The surface that the binder covered on its target, an archaeal DUF192 domain-containing protein, was assembled from helix, strand and loop. Leucine, phenylalanine and tyrosine made up much of it, with an arginine and a histidine set among them.

The target had the sequence: MILNKTKNIVITAEMRVCRSIPSKLRGLMFSRKITDTGLVFVFDKAERRGLHMLFVFFPIDLVFLDNRKRIIEIKEHFLPFTVYYPREKAKYVLELPDGAVKRSGTEIGDFIMF

The starting design, a helical minibinder of 80 residues, was: PFERALRELRKILAEGGMSERVTRQSVRTLERVRRRGLPFTAENVSRAAREYAREHGAPRTLVLVLTAAMAFIDIYEALQ

Here is the predicted structure of the unmutated complex.
């Protein structure tokens, strides 16, 4: 599960960790809409990485974490076939169901457990 | 690694039914970055995509080309 530890609330019941190169490359491309599953992208070091929604056909929420799993940036309602250029260097990126950030009351500065 | 990443990008674009125009524009954009000896960063690919779109009067496909170029960065980094 993906838990907002600061607010003690479950964000998603299921998760998929994307650590390998093939899993990171594929992500949500050509998949069905996620509803209670979040993707956790794990990188070797914190970097500013542009994100894309090529062949992702539903909006999602993005949450960017530092190496302590603290939320440093949020992008709600990230649209199909668009790009997003984060301002912060992130060690982890969460791809969550659209609206999950709002429904959980999740804010910048909160700590995530997964 | 450039040509291999480009082949992988073409496969993904074909799988999704991307038009030949968008595919060609994406390839030309990435070739420009390579020819200039620039790293494949979001900034460099985005700039090249906008330049190409302006030069060829192709603003309607720009968003798709930008998205494809960002996917290329992921592929290229994976092959390093």
């Amino acid at each position: 599960m993906i838990l907002n530890k600061t607010k003690n609330i479950v964000i998603t019941a299921e998760m998929r960790v994307c650590r390998s190169i093939p899993s990171k490359l594929r992500g949500l491309m050509f998949s069905r809409k996620i509803t209670d599953t979040g993707l956790v992208f794990v990188f070797d070091k914190a970097e500013r990485r542009g994100l894309h929604m090529l062949f992702v056909f539903f909006p999602i929420d993005l949450v960017f974490l530092d190496n302590r799993k603290r939320i440093i940036e949020i992008k709600e309602h990230f649209l199909p076939f668009t790009v997003y250029y984060p301002r912060e260097k992130a060690k982890y990126v969460l791809e969550l169901p659209d609206g999950a950030v709002k429904r959980s009351g999740t804010e910048i500065g909160d700590f995530i457990m997964f | 690694p450039f040509e291999r990443a480009l082949r992988e990008l073409r496969k993904i674009l074909a799988e999704g039914g991307m038009s030949e125009r968008v595919t060609r524009q994406s390839v030309r954009t990435l070739e420009r970055v390579r020819r200039r000896g620039l790293p494949f960063t979001a900034e460099n690919v985005s700039r090249a995509a906008r330049e190409y779109a302006r030069e060829h009067g192709a603003p309607r496909t720009l968003v798709l080309v930008l998205t494809a170029a960002m996917a290329f960065i992921d592929i290229y980094e994976a092959l390093q």

Every structure and outcome described here reflects how a computational model saw the interface, and none was measured in a laboratory. Each step made one substitution in the parent, meaning the best design up to that point.

The first step, A71G, removed a methyl group from the binder's fourth helix. The starting design could not be placed reliably on the target, so A71 had no assignable partners. Predicted affinity after the substitution stood below that of the parent. The variant was not reliably placed either, and the cost may have come from glycine's tendency to loosen a helix.

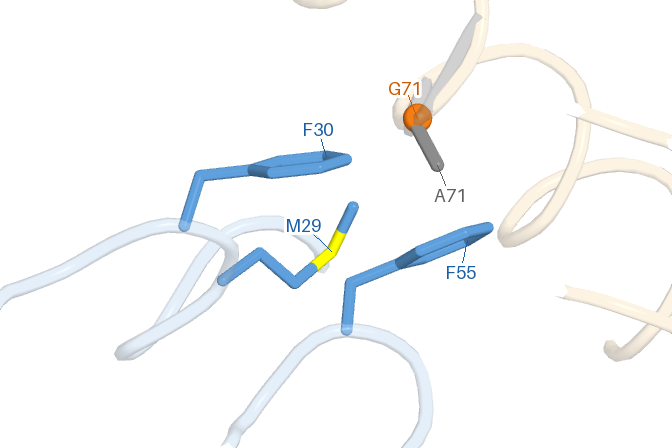
A71G near target M29, F30 and F55, with the old binder laid onto the new pose; close-ups show the old side chain in gray, the new in orange and target residues in blue. Here and below, any dashes link polar atoms that lie close in one sampled model; the text follows the consensus of the predictions, so the two can differ.

M18Y put an aromatic ring in place of a methionine in a binder loop, whose contacts were likewise unknown. For this binder, the substitution was predicted to hinder binding. No dependable arrangement of the two chains emerged to explain why.

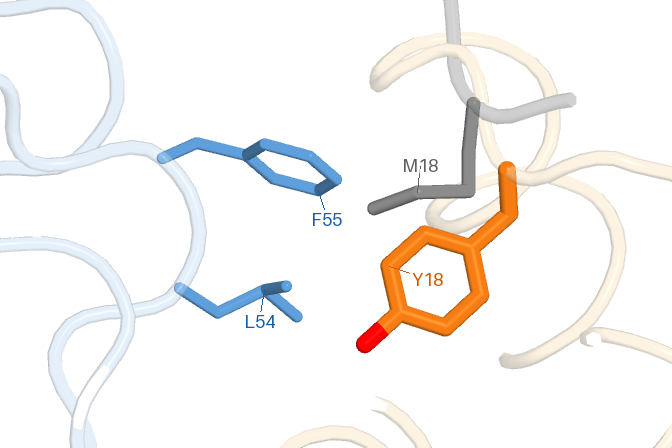
M18Y beside target L54 and F55.

G16D added an acidic side chain to the binder's first helix, at a glycine with no established contacts. With it, the binder was modelled as a looser partner for the target. Its placement remained uncertain, so the loss could not be traced to any target residue.

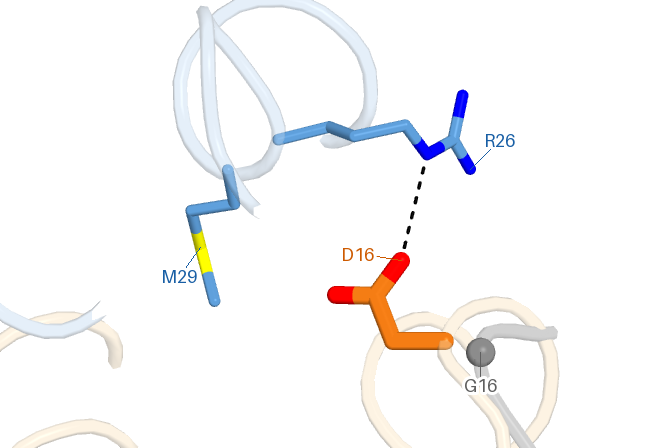
G16D near target R26 and M29, with the old binder laid onto the new pose.

G16S tried a small, neutral side chain at the same glycine. The computed verdict was detrimental, and the pose was again unresolved. Since aspartate and serine both lost ground, the position may have needed glycine's small size or backbone freedom.

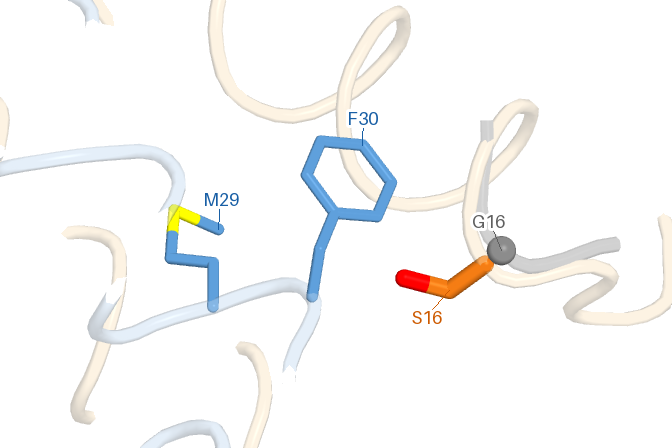
G16S near target M29 and F30, with the old binder superposed on the new pose.

E15L exchanged the neighbouring glutamate, also without known partners, for a hydrophobic residue. Expected affinity fell below the parent's. The binder still had no settled position, which suggested that removing the negative charge was not enough to give it one.

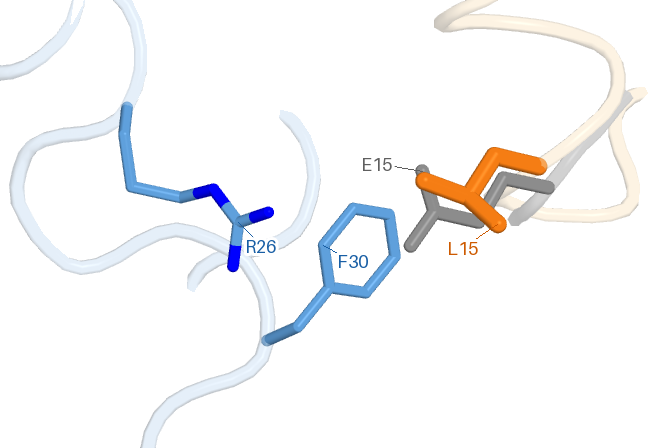
E15L with target R26 and F30.

D74L made a similar exchange in the binder's fourth helix, at an aspartate whose contacts could not be assigned. The substitution hindered binding in the prediction. With no trustworthy complex the cause stayed open, and the starting design remained the parent.

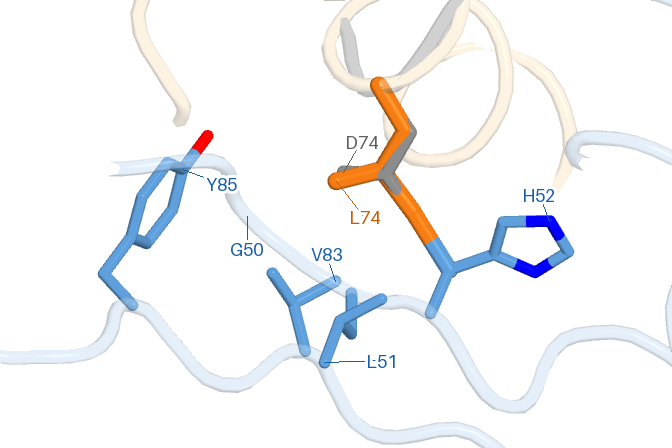
D74L near target G50, L51, H52, V83 and Y85, with the old binder laid onto the new pose.

E15R reversed the charge of the first-helix glutamate, which had no defined contacts in the parent. So modified, the binder was predicted to be a far tighter partner, and it became the new parent. It now took a well-defined pose, with R15 lying against target F30. Arginine can spread its long chain and flat, cationic end over an aromatic ring, which may explain why it served where glutamate and leucine had not.

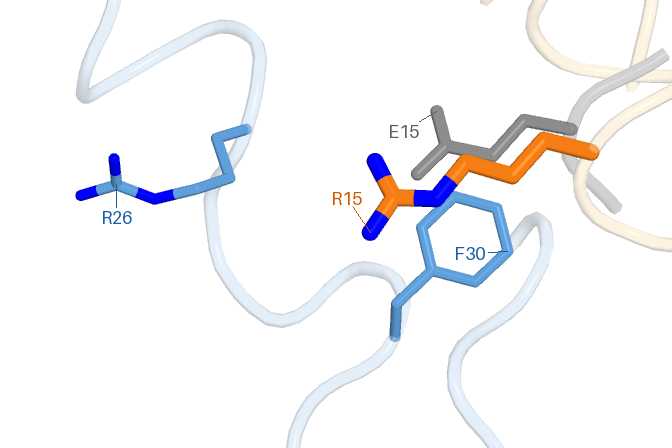
E15R with target R26 and F30.

M70F altered a fourth-helix methionine that rested against target G50, H52, V83 and Y85. The prediction judged it strongly detrimental. The defined pose was lost, perhaps because a rigid phenyl ring could not follow the contour that the flexible methionine had fitted.

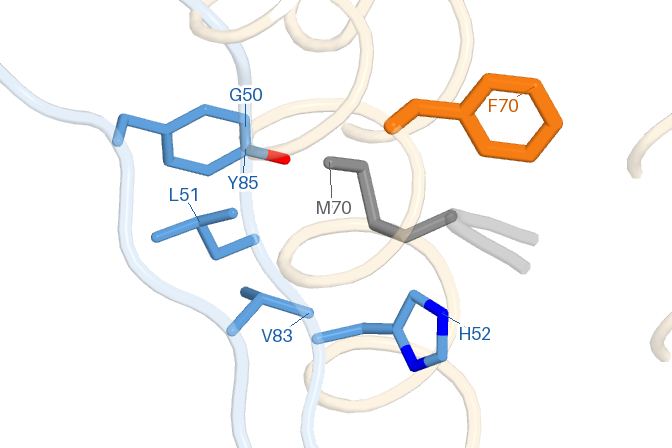
M70F among target G50, L51, H52, V83 and Y85, with the variant laid onto the parent's pose.

A71T enlarged the binder alanine that, in this parent, touched target H52. Predicted affinity dropped far below the parent's, and the variant could not be placed with confidence. Threonine is bulkier than alanine, and both it and glycine are poorer helix formers, so a lone methyl group probably suited the space and the helix best.

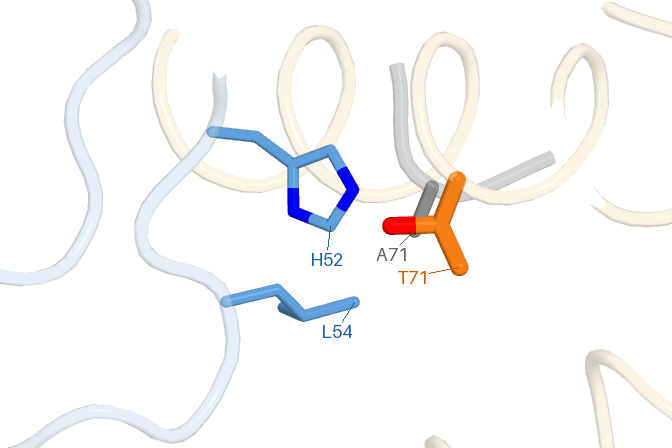
A71T beside target H52 and L54.

S46V, in the binder's third helix, replaced a serine that was hydrogen-bonded to target Y85. The substitution was computed to be about neutral for binding, and it was not kept. Valine made no persistent contact with the target, which implied that the hydrogen bond had been worth little, as is common where water can take its place.

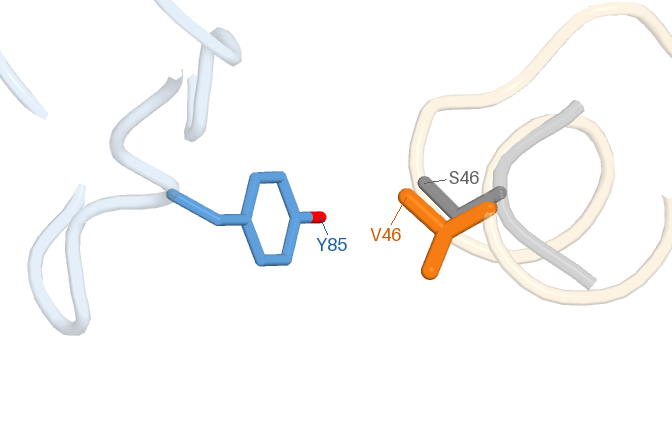
S46V with target Y85.

I75K put a charged side chain where a fourth-helix isoleucine met target L25. The resulting binder was modelled as a far looser partner, with no reliable pose. A leucine offers nothing to compensate a charge drawn out of water, and that was a likely source of the penalty.

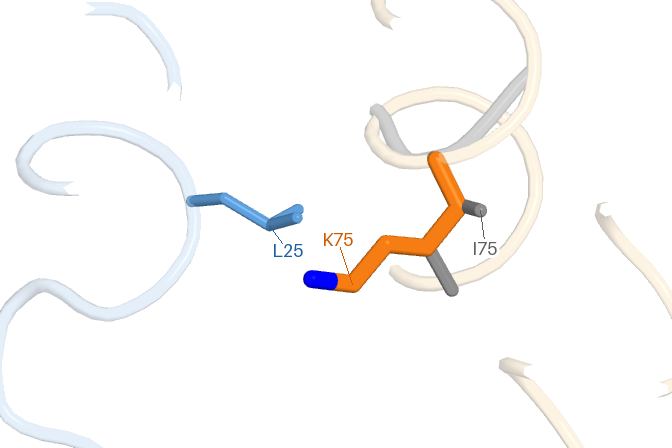
I75K near target L25, with the variant superposed on the parent's pose.

L13I moved the branch point of a first-helix leucine that nestled against target L54 and F55. The computed verdict was severely detrimental, and the binder's position became uncertain. The two residues share size and hydrophobicity, so the difference presumably lay in shape, with isoleucine carrying its bulk nearer the backbone.

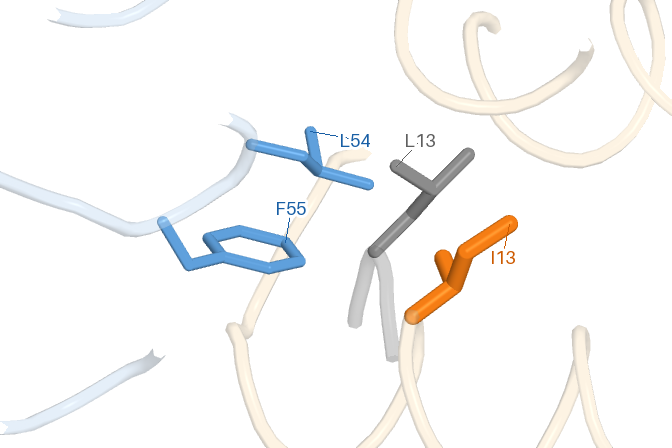
L13I beside target L54 and F55.

V63I added one carbon to a fourth-helix valine in contact with target T82. Expected affinity stood far below that of the parent. No convincing pose remained, possibly because there was little room for a larger side chain branched so close to the helix.

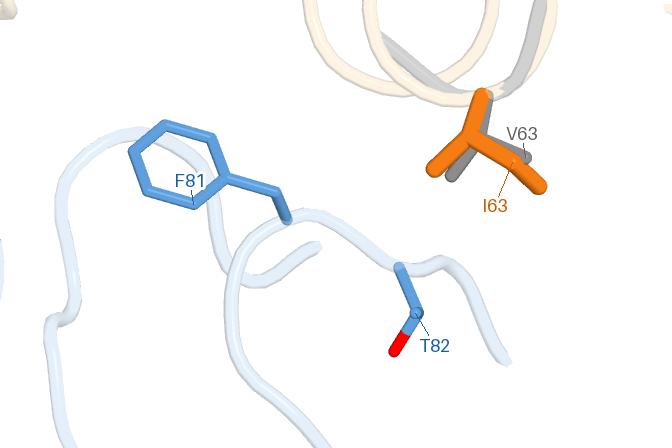
V63I near target F81 and T82, with the variant laid onto the parent's pose.

M70L placed a branched aliphatic residue where the binder's methionine lay across target G50, H52, V83 and Y85. It was predicted to hinder binding greatly, and the complex lost its definition. As with phenylalanine, hydrophobic character alone seemed insufficient for this patch.

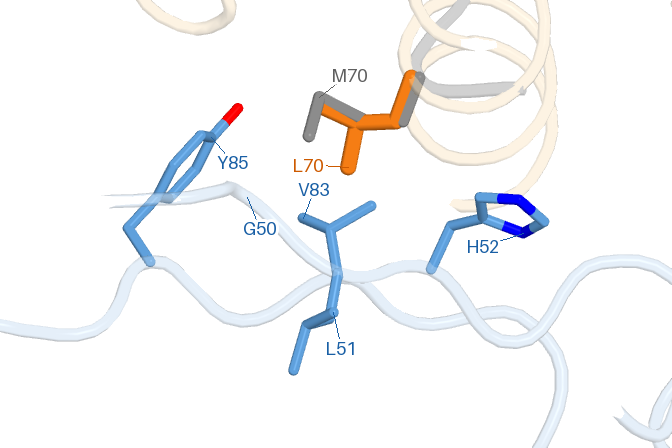
M70L among target G50, L51, H52, V83 and Y85, with the variant superposed on the parent's pose.

I12F introduced a ring at a first-helix isoleucine that leaned on target F55. In the model, this made the binder a much looser partner. Its placement was no longer dependable, and the ring may have crowded the target's own bulky side chains.

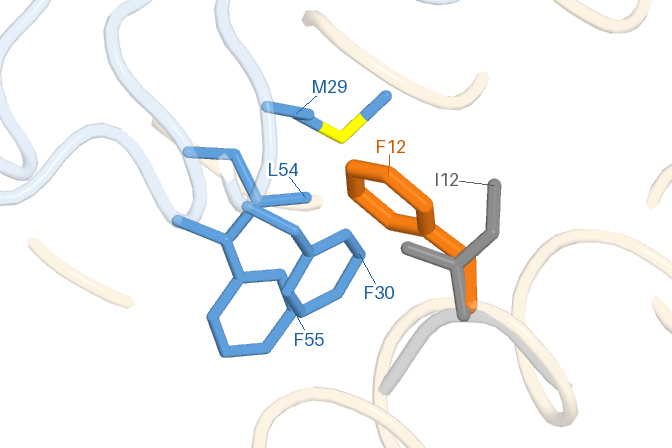
I12F near target M29, F30, L54 and F55, with the variant laid onto the parent's pose.

M70W substituted tryptophan for the methionine touching target G50, H52, V83 and Y85. The predicted effect was beneficial, and the variant became the parent. W70 kept G50, V83 and Y85, gave up H52 and reached Y84, while binder A42 lost its contact with target Y85. The broad indole probably spanned this stretch of strand and loop in a way that neither phenylalanine nor leucine could.

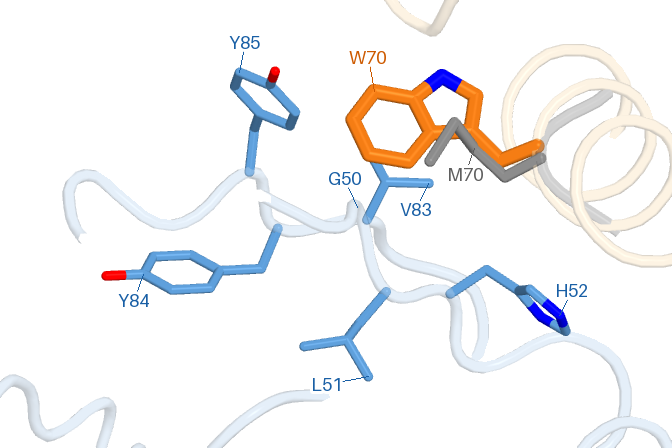
M70W among target G50, L51, H52, V83, Y84 and Y85.

I12L exchanged the binder isoleucine on target F55 for its isomer. Computed affinity came out below the parent's, and isoleucine stayed. L12 touched target M29, F30 and L54 as well as F55, so lost contact did not explain the result. Taken with I12F, it suggested that the particular shape of isoleucine mattered more than wider reach.

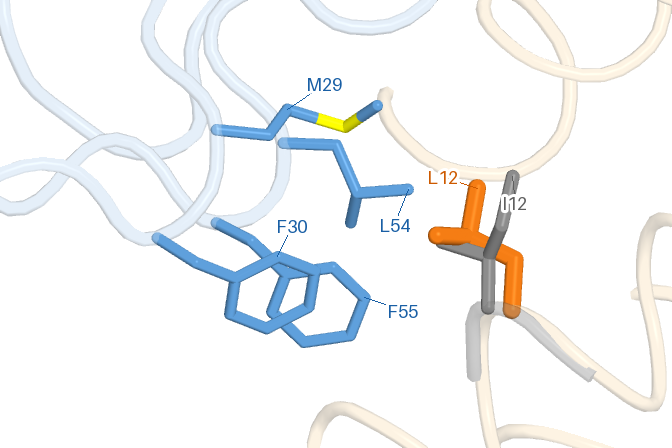
I12L with target M29, F30, L54 and F55.

V63N put a polar amide at the binder valine, which in this parent only grazed target F81. The substitution was predicted to help binding and was carried forward. N63 also just brushed F81, but other contacts shifted: binder W70 regained target H52, and binder T67 settled against target T82 while losing a hydrogen bond to the F81 backbone. Unlike valine and isoleucine, asparagine does not branch at its first side-chain carbon, which may have let the helix seat itself differently, although isoleucine had been tried in an earlier parent.

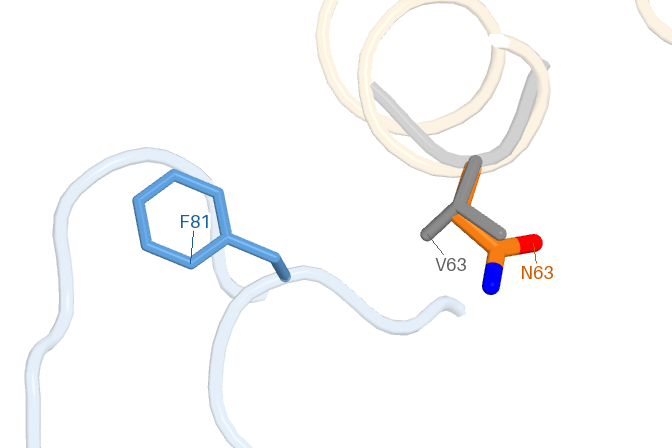
V63N beside target F81.

T67L replaced the fourth-helix threonine that lay against target L54, F81 and T82. With leucine there, the binder was expected to be a looser partner, and the parent was retained. L67 touched the same residues. Elsewhere, binder I12 gained target M29 and binder A78 gained target I21 and L25, while binder L13 lost target L54. The larger side chain may have tilted the binder, trading a useful contact for less valuable ones.

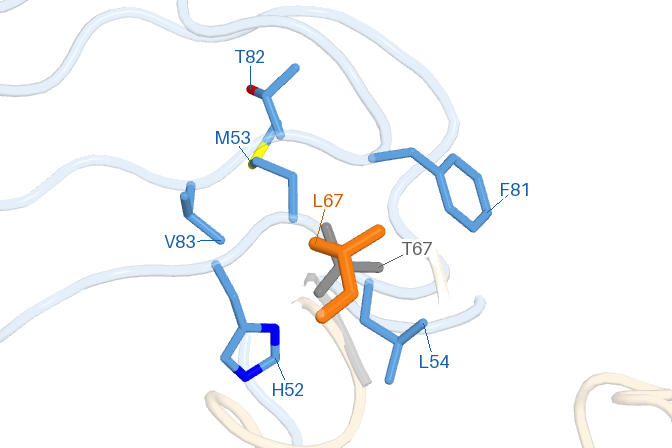
T67L among target H52, M53, L54, F81, T82 and V83.

The best design overall carried E15R, V63N and M70W. It had a confidently modelled interface and was predicted to bind far better than the start.

Its sequence was: PFERALRELRKILARGGMSERVTRQSVRTLERVRRRGLPFTAENVSRAAREYAREHGAPRTLNLVLTAAWAFIDIYEALQ

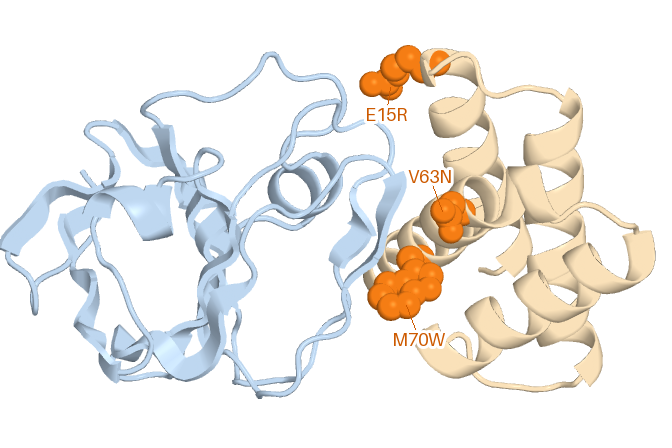
The whole final complex, with the target in pale blue, the binder in pale orange and the side chains changed by E15R, V63N and M70W as orange spheres.

The predictions favored a binder that laid two helices on this target with closely fitted side chains. On the first helix, they favored arginine at position 15 against target F30, despite the like charge of target R26 nearby. Isoleucine at 12 covered target F30 and F55, leucine at 13 met target L54 and F55, and the loop methionine at 18 also rested on F55. On the fourth helix, they favored tryptophan at 70 across target G50 to H52 and V83 to Y85, a compact threonine at 67, and alanine at 71 against target H52. Binder D74 hydrogen-bonded to that histidine, and binder L64, which was never varied, touched target F81. Asparagine was preferred at 63, on the margin of the interface.

The predictions disfavored replacing glycine 16 with aspartate or serine, putting lysine at 75, adding bulk at 67 or 71, and placing rings at 12 or 18. They also went against phenylalanine or leucine at 70, isoleucine at 63, and even the exchange of leucine and isoleucine at 12 or 13. Although the surface was largely hydrophobic, modelled binding appeared to depend more on the shape of each side chain than on added hydrophobicity.